# Side-chain changes in a minibinder against the Doc toxin

A protein surface that mixes nonpolar and acidic side chains poses two problems at once: a binder has to fit the former while accounting for the charge of the latter. The site examined here, on the bacterial toxin Doc (death on curing protein), is such a surface, formed mostly by helices. The binder was a miniprotein of 89 residues. All structures and binding outcomes below came from computation, and none was measured.

Target sequence: MTVEPRFISWDDALVIHEDSLLNYGGRIGLPHPGHLESALDAPRNLYLYECHEDDDRPAIALLAAAYWVHLALAHAFADGNKRVGFSSAVLFLYTNGYELEIDPDEAYDLGIAVAEREIDRGRLAKRLEPSLTALED

Starting binder sequence: SEKKRLLRGLRLINLFVGFFSGFSFFPQKLAQKLLEDPGFYEIVSKNPKLSELYKKARSYLKEKGPPKENVEKAKEVLREMIEYAKKNF

The two are predicted to dock like this:
Amino acid sequence: MTVEPRFISWDDALVIHEDSLLNYGGRIGLPHPGHLESALDAPRNLYLYECHEDDDRPAIALLAAAYWVHLALAHAFADGNKRVGFSSAVLFLYTNGYELEIDPDEAYDLGIAVAEREIDRGRLAKRLEPSLTALED
Amino acid sequence: SEKKRLLRGLRLINLFVGFFSGFSFFPQKLAQKLLEDPGFYEIVSKNPKLSELYKKARSYLKEKGPPKENVEKAKEVLREMIEYAKKNF
Repeated sequence: MTVEPRFISWDDALVIHEDSLLNYGGRIGLPHPGHLESALDAPRNLYLYECHEDDDRPAIALLAAAYWVHLALAHAFADGNKRVGFSSAVLFLYTNGYELEIDPDEAYDLGIAVAEREIDRGRLAKRLEPSLTALED
Repeated sequence: SEKKRLLRGLRLINLFVGFFSGFSFFPQKLAQKLLEDPGFYEIVSKNPKLSELYKKARSYLKEKGPPKENVEKAKEVLREMIEYAKKNF
């Protein structure tokens, strides 16, 4: 990648958590703050030490998938972990200049597959990449 | 462009309605971050057809935890809005 991406902050994750439960119900709370820190660090570490992509698009897809998987599975929050994972991935993409163009029904199915560990980060990234569209002004 | 902003907002709303099973039409604080340009809501409110369809989509999702069939109907209306935007903007 030629430019350092904008990462999801701790405050972003907290806003997303609270927002994901608005009108849905469920318990607001962060019983495992260390799990949240680790989940948010994983995409940064992947970018710094493991990402070998020369092109921005494959690299962005991998980092978005990392947010999705790690946050959904971290069990950092009392409720809404699946939704936090998805919403953080979408926020990451948009703040880095990409729209996710994917069938909502497929996105839902992917969210279930992530939560049930039926798709890993690498396979999710490969699925997301063709669905990324650059935001153009 | 007005067209690009409208379509981006409509696709984003449709995606979240689907993923959240319509429980929240669109998370309020996340919408502010992703639709920060107020152009989306202004464009919709100024166009009678888009305004009518948007109200219809919202009407299916008024209940907390809407029935699955209402979620599907709301998504269908959002897809109709997308097609309208493609043809008329």

Each variant was made from the best design so far, called the reference, and compared with it. Changes always refer to binder residues.

## The second helix of the binder

With Leu30Lys applied, binding to the target was predicted to be greatly reduced. In the starting design, Leu30 of the second helix lay against target Leu91 and formed a backbone hydrogen bond with target Asp19. The lysine variant could not be placed reliably on the target. A charged group beside a leucine would probably be costly to remove from water, even with an aspartate nearby.

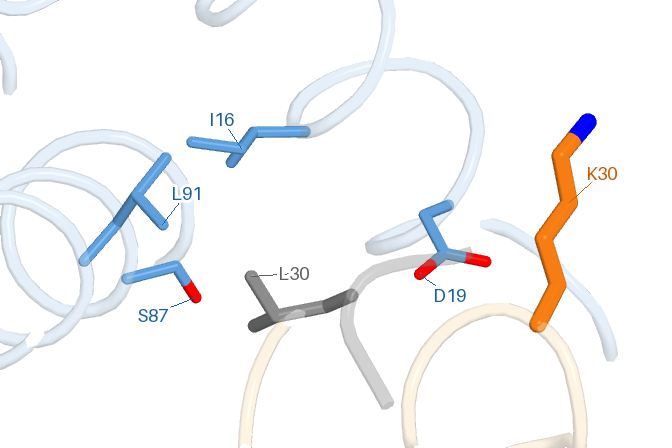
Leu30Lys laid onto the reference pose near target Asp19 and Leu91, with the old side chain gray, the new one orange and target residues blue. Dashes in these pictures mark polar contacts in a single prediction; the text counts only contacts that most of the models share.

Predicted binding after Leu30Glu/Lys64Glu was far weaker. The changes replaced Leu30 and a loop lysine that had rested on target Asn23 and Tyr24, and no dependable pose emerged. Glu30 would have brought a negative charge close to target Asp19, although its effect could not be separated from the charge reversal at position 64.

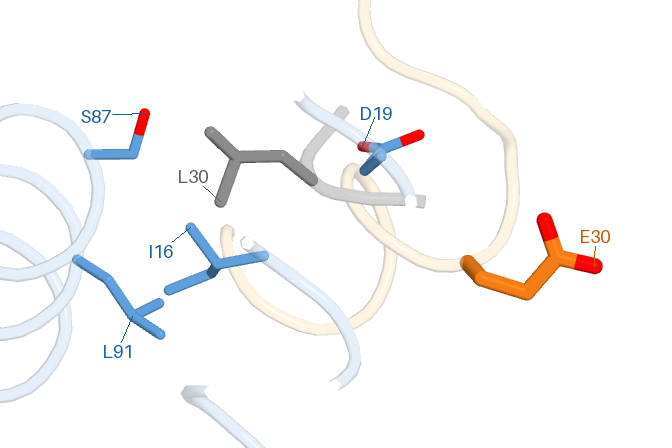
Leu30Glu laid onto the reference pose, with target Ile16, Asp19, Ser87 and Leu91.

Leu30Ala was expected to be a worse binder. Alanine kept the backbone hydrogen bond to target Asp19 but touched target Val15 and Ile16 in place of Leu91, and other contacts shifted in both directions. The penalty was milder than with lysine, suggesting that a small nonpolar residue could be accommodated but filled the space less well than leucine.

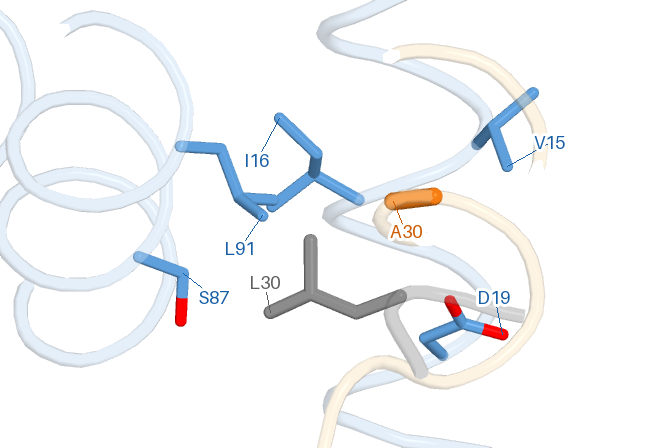
Leu30Ala with target Val15, Ile16, Asp19, Ser87 and Leu91.

In the mutant Leu30Glu/Leu34Ala, modelled target binding was sharply diminished. Leu34, a turn beyond Leu30, had covered target Leu91 and Tyr94. The variant had no credible bound arrangement, plausibly because it both introduced a charge and removed bulk over the same nonpolar patch. The starting design remained the reference.

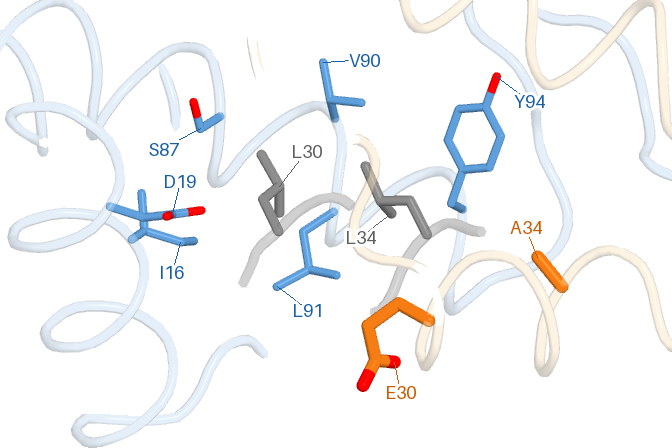
Leu30Glu/Leu34Ala laid onto the reference pose, with target Asp19, Val90, Leu91 and Tyr94.

## The first helix and its neighbors

With Leu15Ile/Phe16His applied, predicted binding fell steeply. These adjacent residues of the first helix had both contacted target Phe86, with Leu15 also reaching target Pro104 and Phe16 target Val90. The position of the variant on the target was uncertain. Isoleucine branches closer to the backbone than leucine, and histidine is smaller and more polar than phenylalanine, so either could have disturbed this hydrophobic cluster.

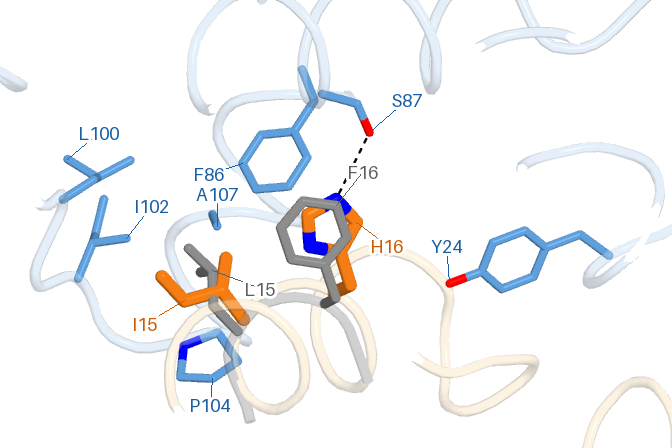
Leu15Ile/Phe16His with target Phe86, Ser87, Leu100 and Pro104.

Binding after Phe20Leu/Phe89Ala was computed to be much weaker. Phe20, in the first helix, had lain against target Ser20 and Arg83, whereas leucine met target Tyr24 and Arg83. The backbone hydrogen bonds from binder Gln28 and Lys29 to target Asp19 disappeared, as did the salt bridge from binder Arg11 to target Glu101. A flat ring may suit the arginine better than a branched chain does. Position 89, at the end of the binder, had no consistent target contact in either form, but an effect on the fold could not be excluded.

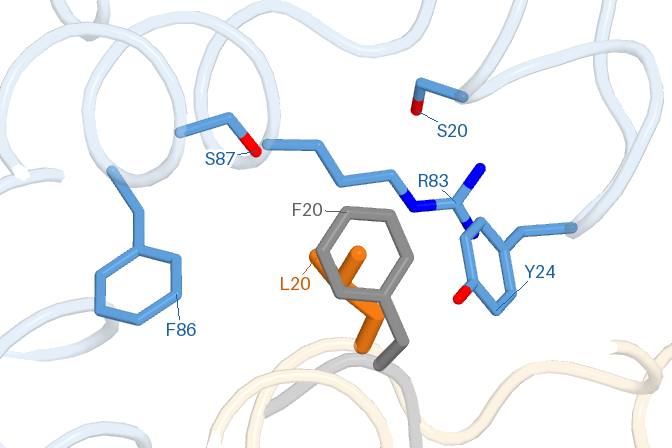
Phe20Leu with target Ser20, Tyr24, Arg83, Phe86 and Ser87.

Phe20His was likely to be a poorer binder, according to the prediction. Histidine sat against target Tyr24 and Arg83, made hydrogen bonds involving the backbone with both, and formed another with target Ser87. The added bonds did not improve the outcome, perhaps because they only replaced bonds to water while the smaller, polar ring buried less hydrophobic surface.

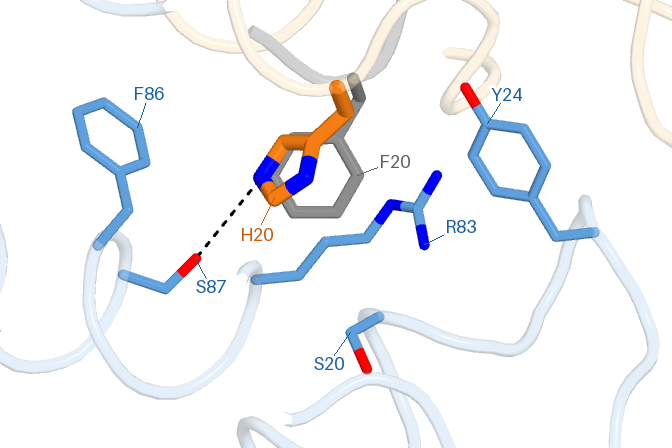
Phe20His with target Tyr24, Arg83, Phe86 and Ser87.

In the mutant Arg11Lys, predicted target binding was essentially preserved. Arg11, in the first helix, had formed salt bridges with target Glu99 and Glu101, while lysine paired only with Glu101. Some packing elsewhere also lapsed. Either positive side chain appeared adequate at this acidic edge, but with no clear gain the reference kept arginine.

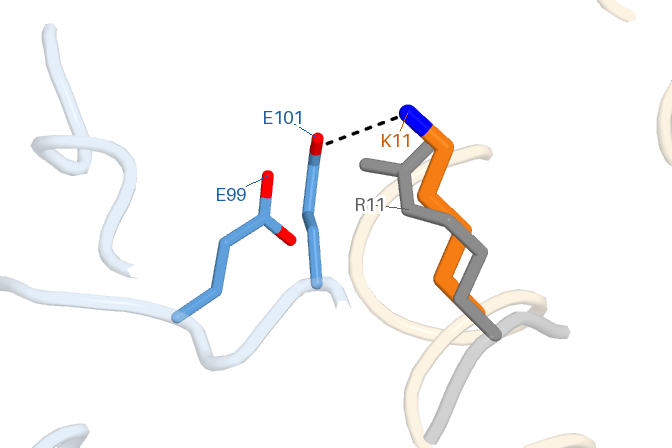
Arg11Lys with target Glu99 and Glu101.

With Arg8Leu/Phe20Leu applied, binding was expected to be strongly reduced. Arg8, early in the first helix, had stretched across target Tyr94, Glu99 and Leu135, and leucine retained the contacts except that with the glutamate. Leu20 again exchanged target Ser20 for Tyr24. Because Phe20Leu had already appeared in a variant with a large predicted loss, this result said little about position 8 alone.

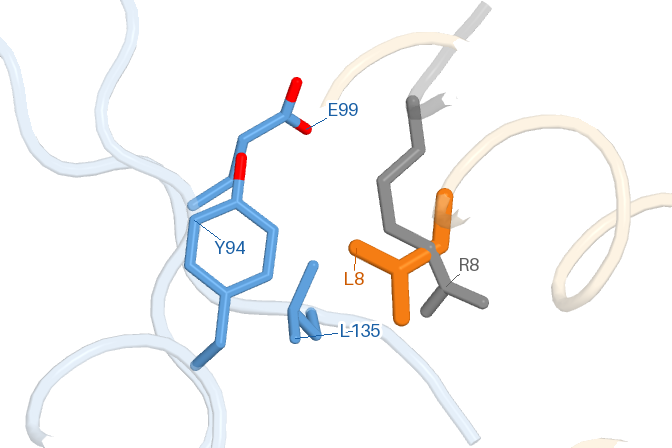
Arg8Leu with target Tyr94, Glu99 and Leu135.

Modelled binding after Lys75Met/Arg79Tyr was far weaker. Both changes lay in the fifth helix. Lys75 had formed a salt bridge with target Asp105, whereas methionine leaned on target Pro104. Arg79 had only grazed target Asp103, and tyrosine similarly grazed Pro104. Binder Phe19 and Phe20 lost contact with target Lys82 and Ser20, respectively. The bulky, uncharged replacements may have disturbed the seating of the first helix, though neither was tested alone.

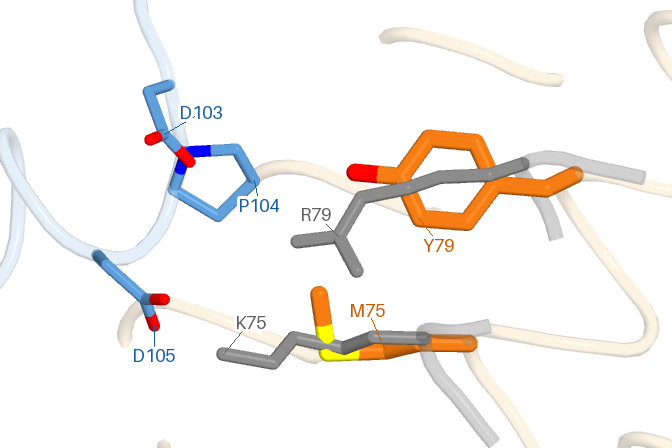
Lys75Met/Arg79Tyr with target Asp103, Pro104 and Asp105.

Phe20Tyr/Leu30Glu was predicted to be a much worse binder. It added a hydroxyl to the ring beside target Arg83 and again put a carboxylate where leucine had met target Leu91. No trustworthy pose was obtained. Every variant containing Leu30Glu had behaved this way, so tolerance for tyrosine at position 20 remained unknown.

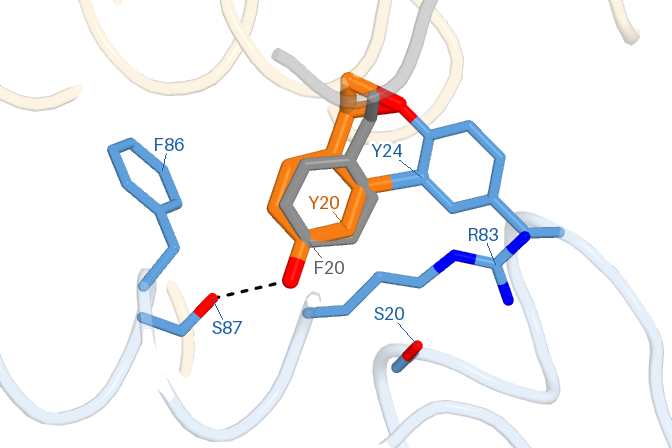
Phe20Tyr with target Ser20, Tyr24, Arg83, Phe86 and Ser87.

## The target surface from Phe86 to Tyr108

In the mutant Asn14Leu/Ser21Lys, computed target binding was enhanced. Asn14 and Ser21, both in the first helix, had only skimmed target Pro104 and Tyr108, respectively. Leu14 now settled against the proline, while Lys21 lay along the tyrosine and formed a salt bridge with target Asp105. Lysine plausibly suited this spot because its hydrocarbon stem could cover a ring while its charged tip reached an acid. The benefit could not be divided between the changes, and both were carried into the new reference.

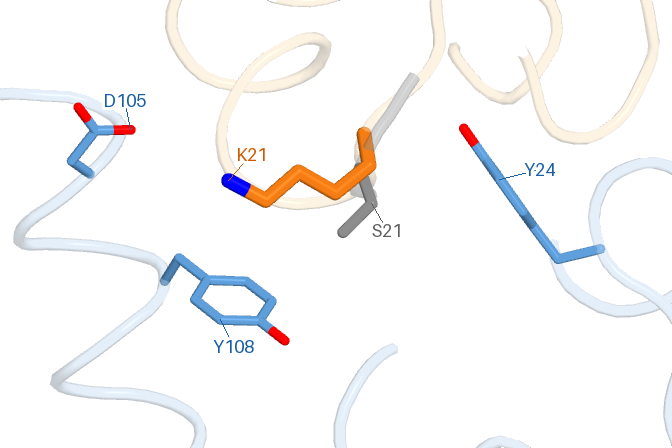
Ser21Lys with target Tyr24, Asp105 and Tyr108.

With Leu15Phe/Pro38Ala applied, predicted binding was severely reduced. Leu15 had contacted target Phe86 in the reference, while Pro38 occupied a loop without any persistent target contact. The variant could not be positioned with confidence. The larger ring may have crowded the space beside target Phe86, or losing proline may have loosened the binder loop.

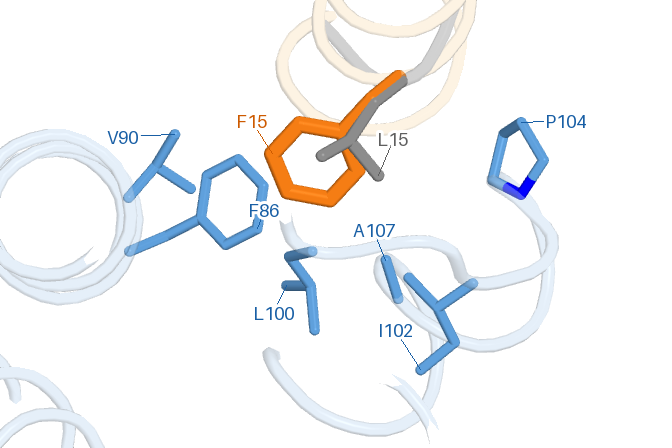
Leu15Phe laid onto the reference pose, with target Phe86, Val90, Leu100 and Pro104.

Binding after Phe19Leu/Lys64Arg was expected to be much weaker. Phe19, in the first helix, had occupied a pocket lined by target Trp68, Phe86, Ala107, Tyr108 and Gly111, of which leucine reached only Phe86 and Tyr108. In the loop, arginine gave up the lysine's contact with target Asn23 and merely brushed target Leu21, Leu22 and Gly25. Incomplete filling of the pocket was a reasonable explanation, although the loop change may have contributed.

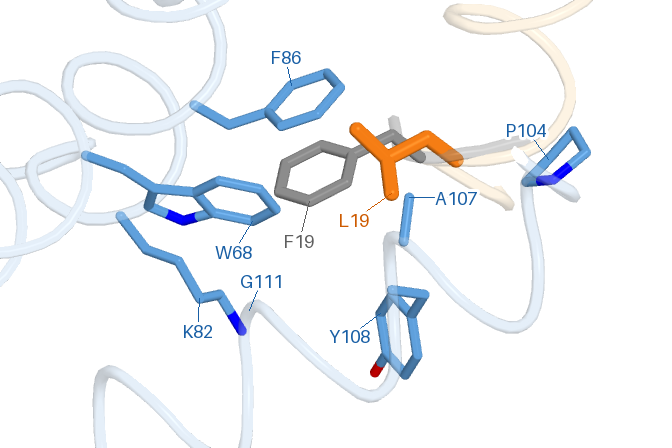
Phe19Leu with target Trp68, Phe86, Ala107, Tyr108 and Gly111.

Phe20Ser/Phe25Tyr was modelled as a far poorer binder. In this reference, Phe20 had contacted target Tyr24, Arg83 and Phe86, and serine retained only Tyr24. At loop position 25, tyrosine rested on target Asn23, which phenylalanine had scarcely reached. Loss of the large ring at position 20 seemed the likelier cause, in keeping with the leucine and histidine variants. The reference was retained.

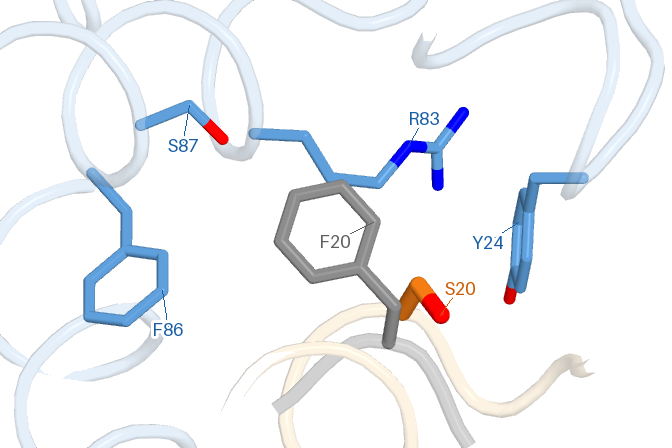
Phe20Ser with target Tyr24, Arg83, Phe86 and Ser87.

## The binder loops near target Asn23

In the mutant Lys64His/Lys75Asp, predicted target binding was enhanced. Histidine left target Asn23 and made only glancing contact with target Leu22. Asp75 lost the salt bridge to target Asp105 and found no stable partner. Elsewhere, binder Phe23 gained contacts with target Arg83 and Tyr108, and binder Phe25 with target Asp19, while binder Leu14 left target Pro104. The altered residues' own contacts did not explain the gain, which may have reflected a reseating of the nearby aromatic residues. This variant became the reference.

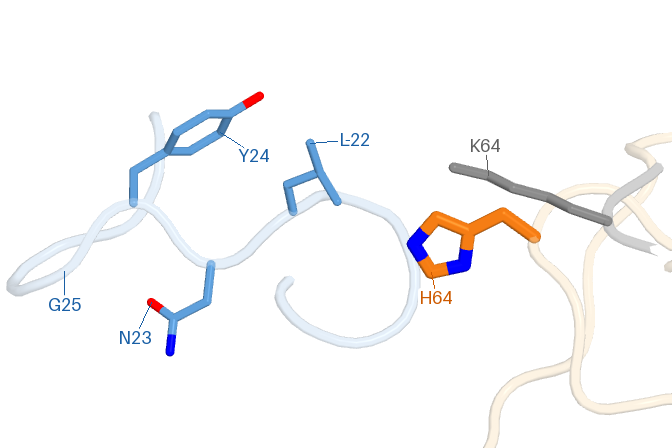
Lys64His with target Leu22, Asn23, Tyr24 and Gly25.

With Phe19Leu/Gln28Asp applied, computed binding dropped greatly. Phe19 had been seated among target Phe86, Ala107 and Tyr108, and Gln28, at the start of the second helix, had formed a backbone hydrogen bond with target Asp19. No reliable complex was predicted. Leucine may again have underfilled the pocket, and an aspartate beside target Asp19 could have added repulsion.

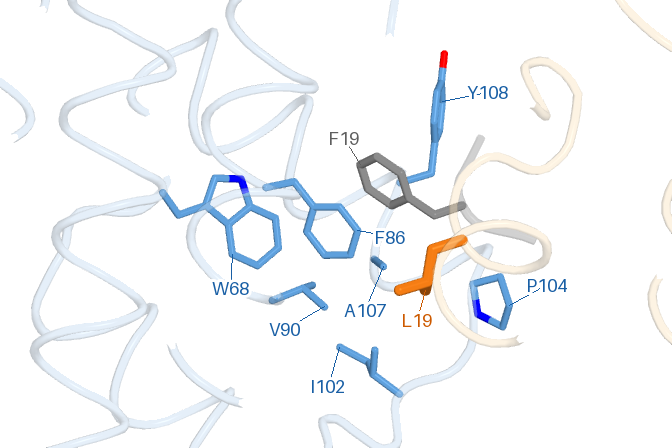
Phe19Leu with target Trp68, Phe86, Ala107 and Tyr108.

Predicted binding after His64Lys was stronger. Where histidine had just brushed target Leu22, the restored lysine lay against target Asn23 and Tyr24, probably helped by its length and flexibility. Binder Leu34 also gained contact with target Tyr94, although binder Lys29 lost its salt bridge to target Glu18. This variant became the reference. It differed from the Asn14Leu/Ser21Lys design only by Lys75Asp, so the improvement over that design could be assigned to the aspartate. One possibility was that Lys75 had become superfluous once Lys21 paired with target Asp105.

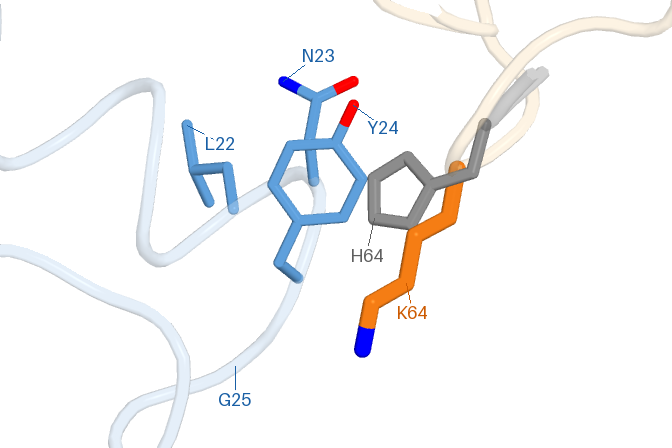
His64Lys with target Leu22, Asn23, Tyr24 and Gly25.

Leu12Ser/Phe26Arg was expected to be a much worse binder. Leu12, in the first helix, had lain against target Tyr94, and Phe26, in the following loop, had formed a backbone hydrogen bond with target Asn23. The variant's placement was too uncertain to assign contacts. Serine would have removed nonpolar cover from the tyrosine, and arginine might have reshaped the loop. Neither change was retained.

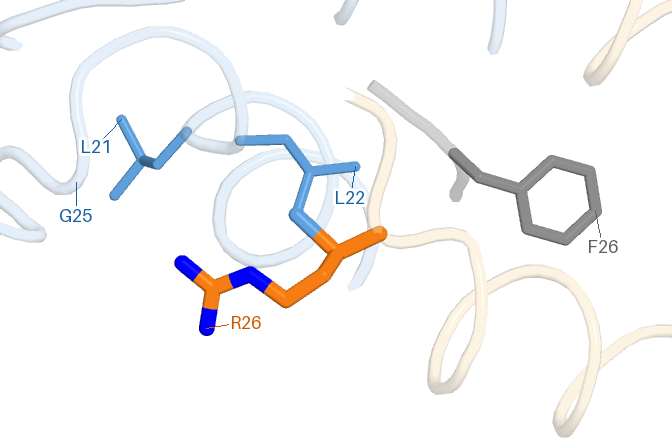
Phe26Arg with target Leu21, Leu22 and Gly25.

## The interface as a whole

The best design carried Asn14Leu/Ser21Lys/Lys75Asp. It was predicted to bind far better than the starting design, and its interface was modelled with confidence.

Final binder sequence: SEKKRLLRGLRLILLFVGFFKGFSFFPQKLAQKLLEDPGFYEIVSKNPKLSELYKKARSYLKEKGPPKENVEKADEVLREMIEYAKKNF

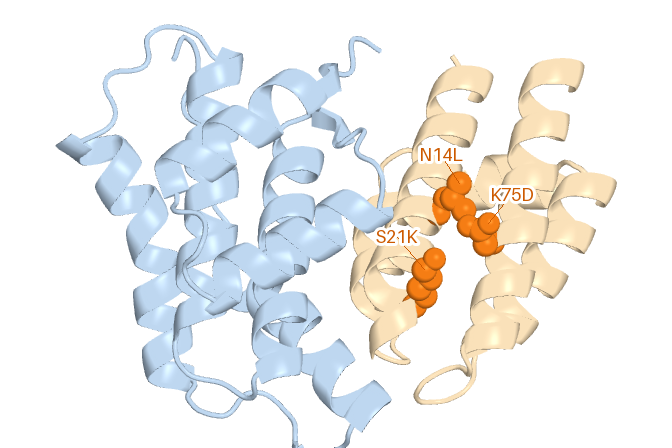
The final complex, with the target pale blue, the binder pale orange and side chains that differ from the start shown as orange spheres.

The predictions favored a hydrophobic center, with binder Leu15, Phe16, Phe19 and Phe20 gathered around target Phe86, and binder Leu12, Leu30 and Leu34 covering the patch formed by target Leu91 and Tyr94. Single changes supported phenylalanine over histidine at position 20 and leucine over alanine or lysine at position 30. Evidence for the other central positions came from paired changes and was less direct. Alongside this center, binder Phe23 and Phe25 contacted target Arg83, and backbone hydrogen bonds tied binder residues 28 to 30 to target Asp19.

At the edges, the favored design used long, positive side chains: Lys21 at target Asp105, Lys33 at target Asp12, Lys64 along target Asn23 and Tyr24, and Arg11, where lysine served about as well, near target Glu99 and Glu101. Not every salt bridge was worth keeping, since aspartate was preferred to lysine at position 75 once Leu14 and Lys21 were present. The predictions argued against charge at position 30, against smaller or more polar replacements for the central rings, and against giving up nonpolar packing in exchange for extra hydrogen bonds.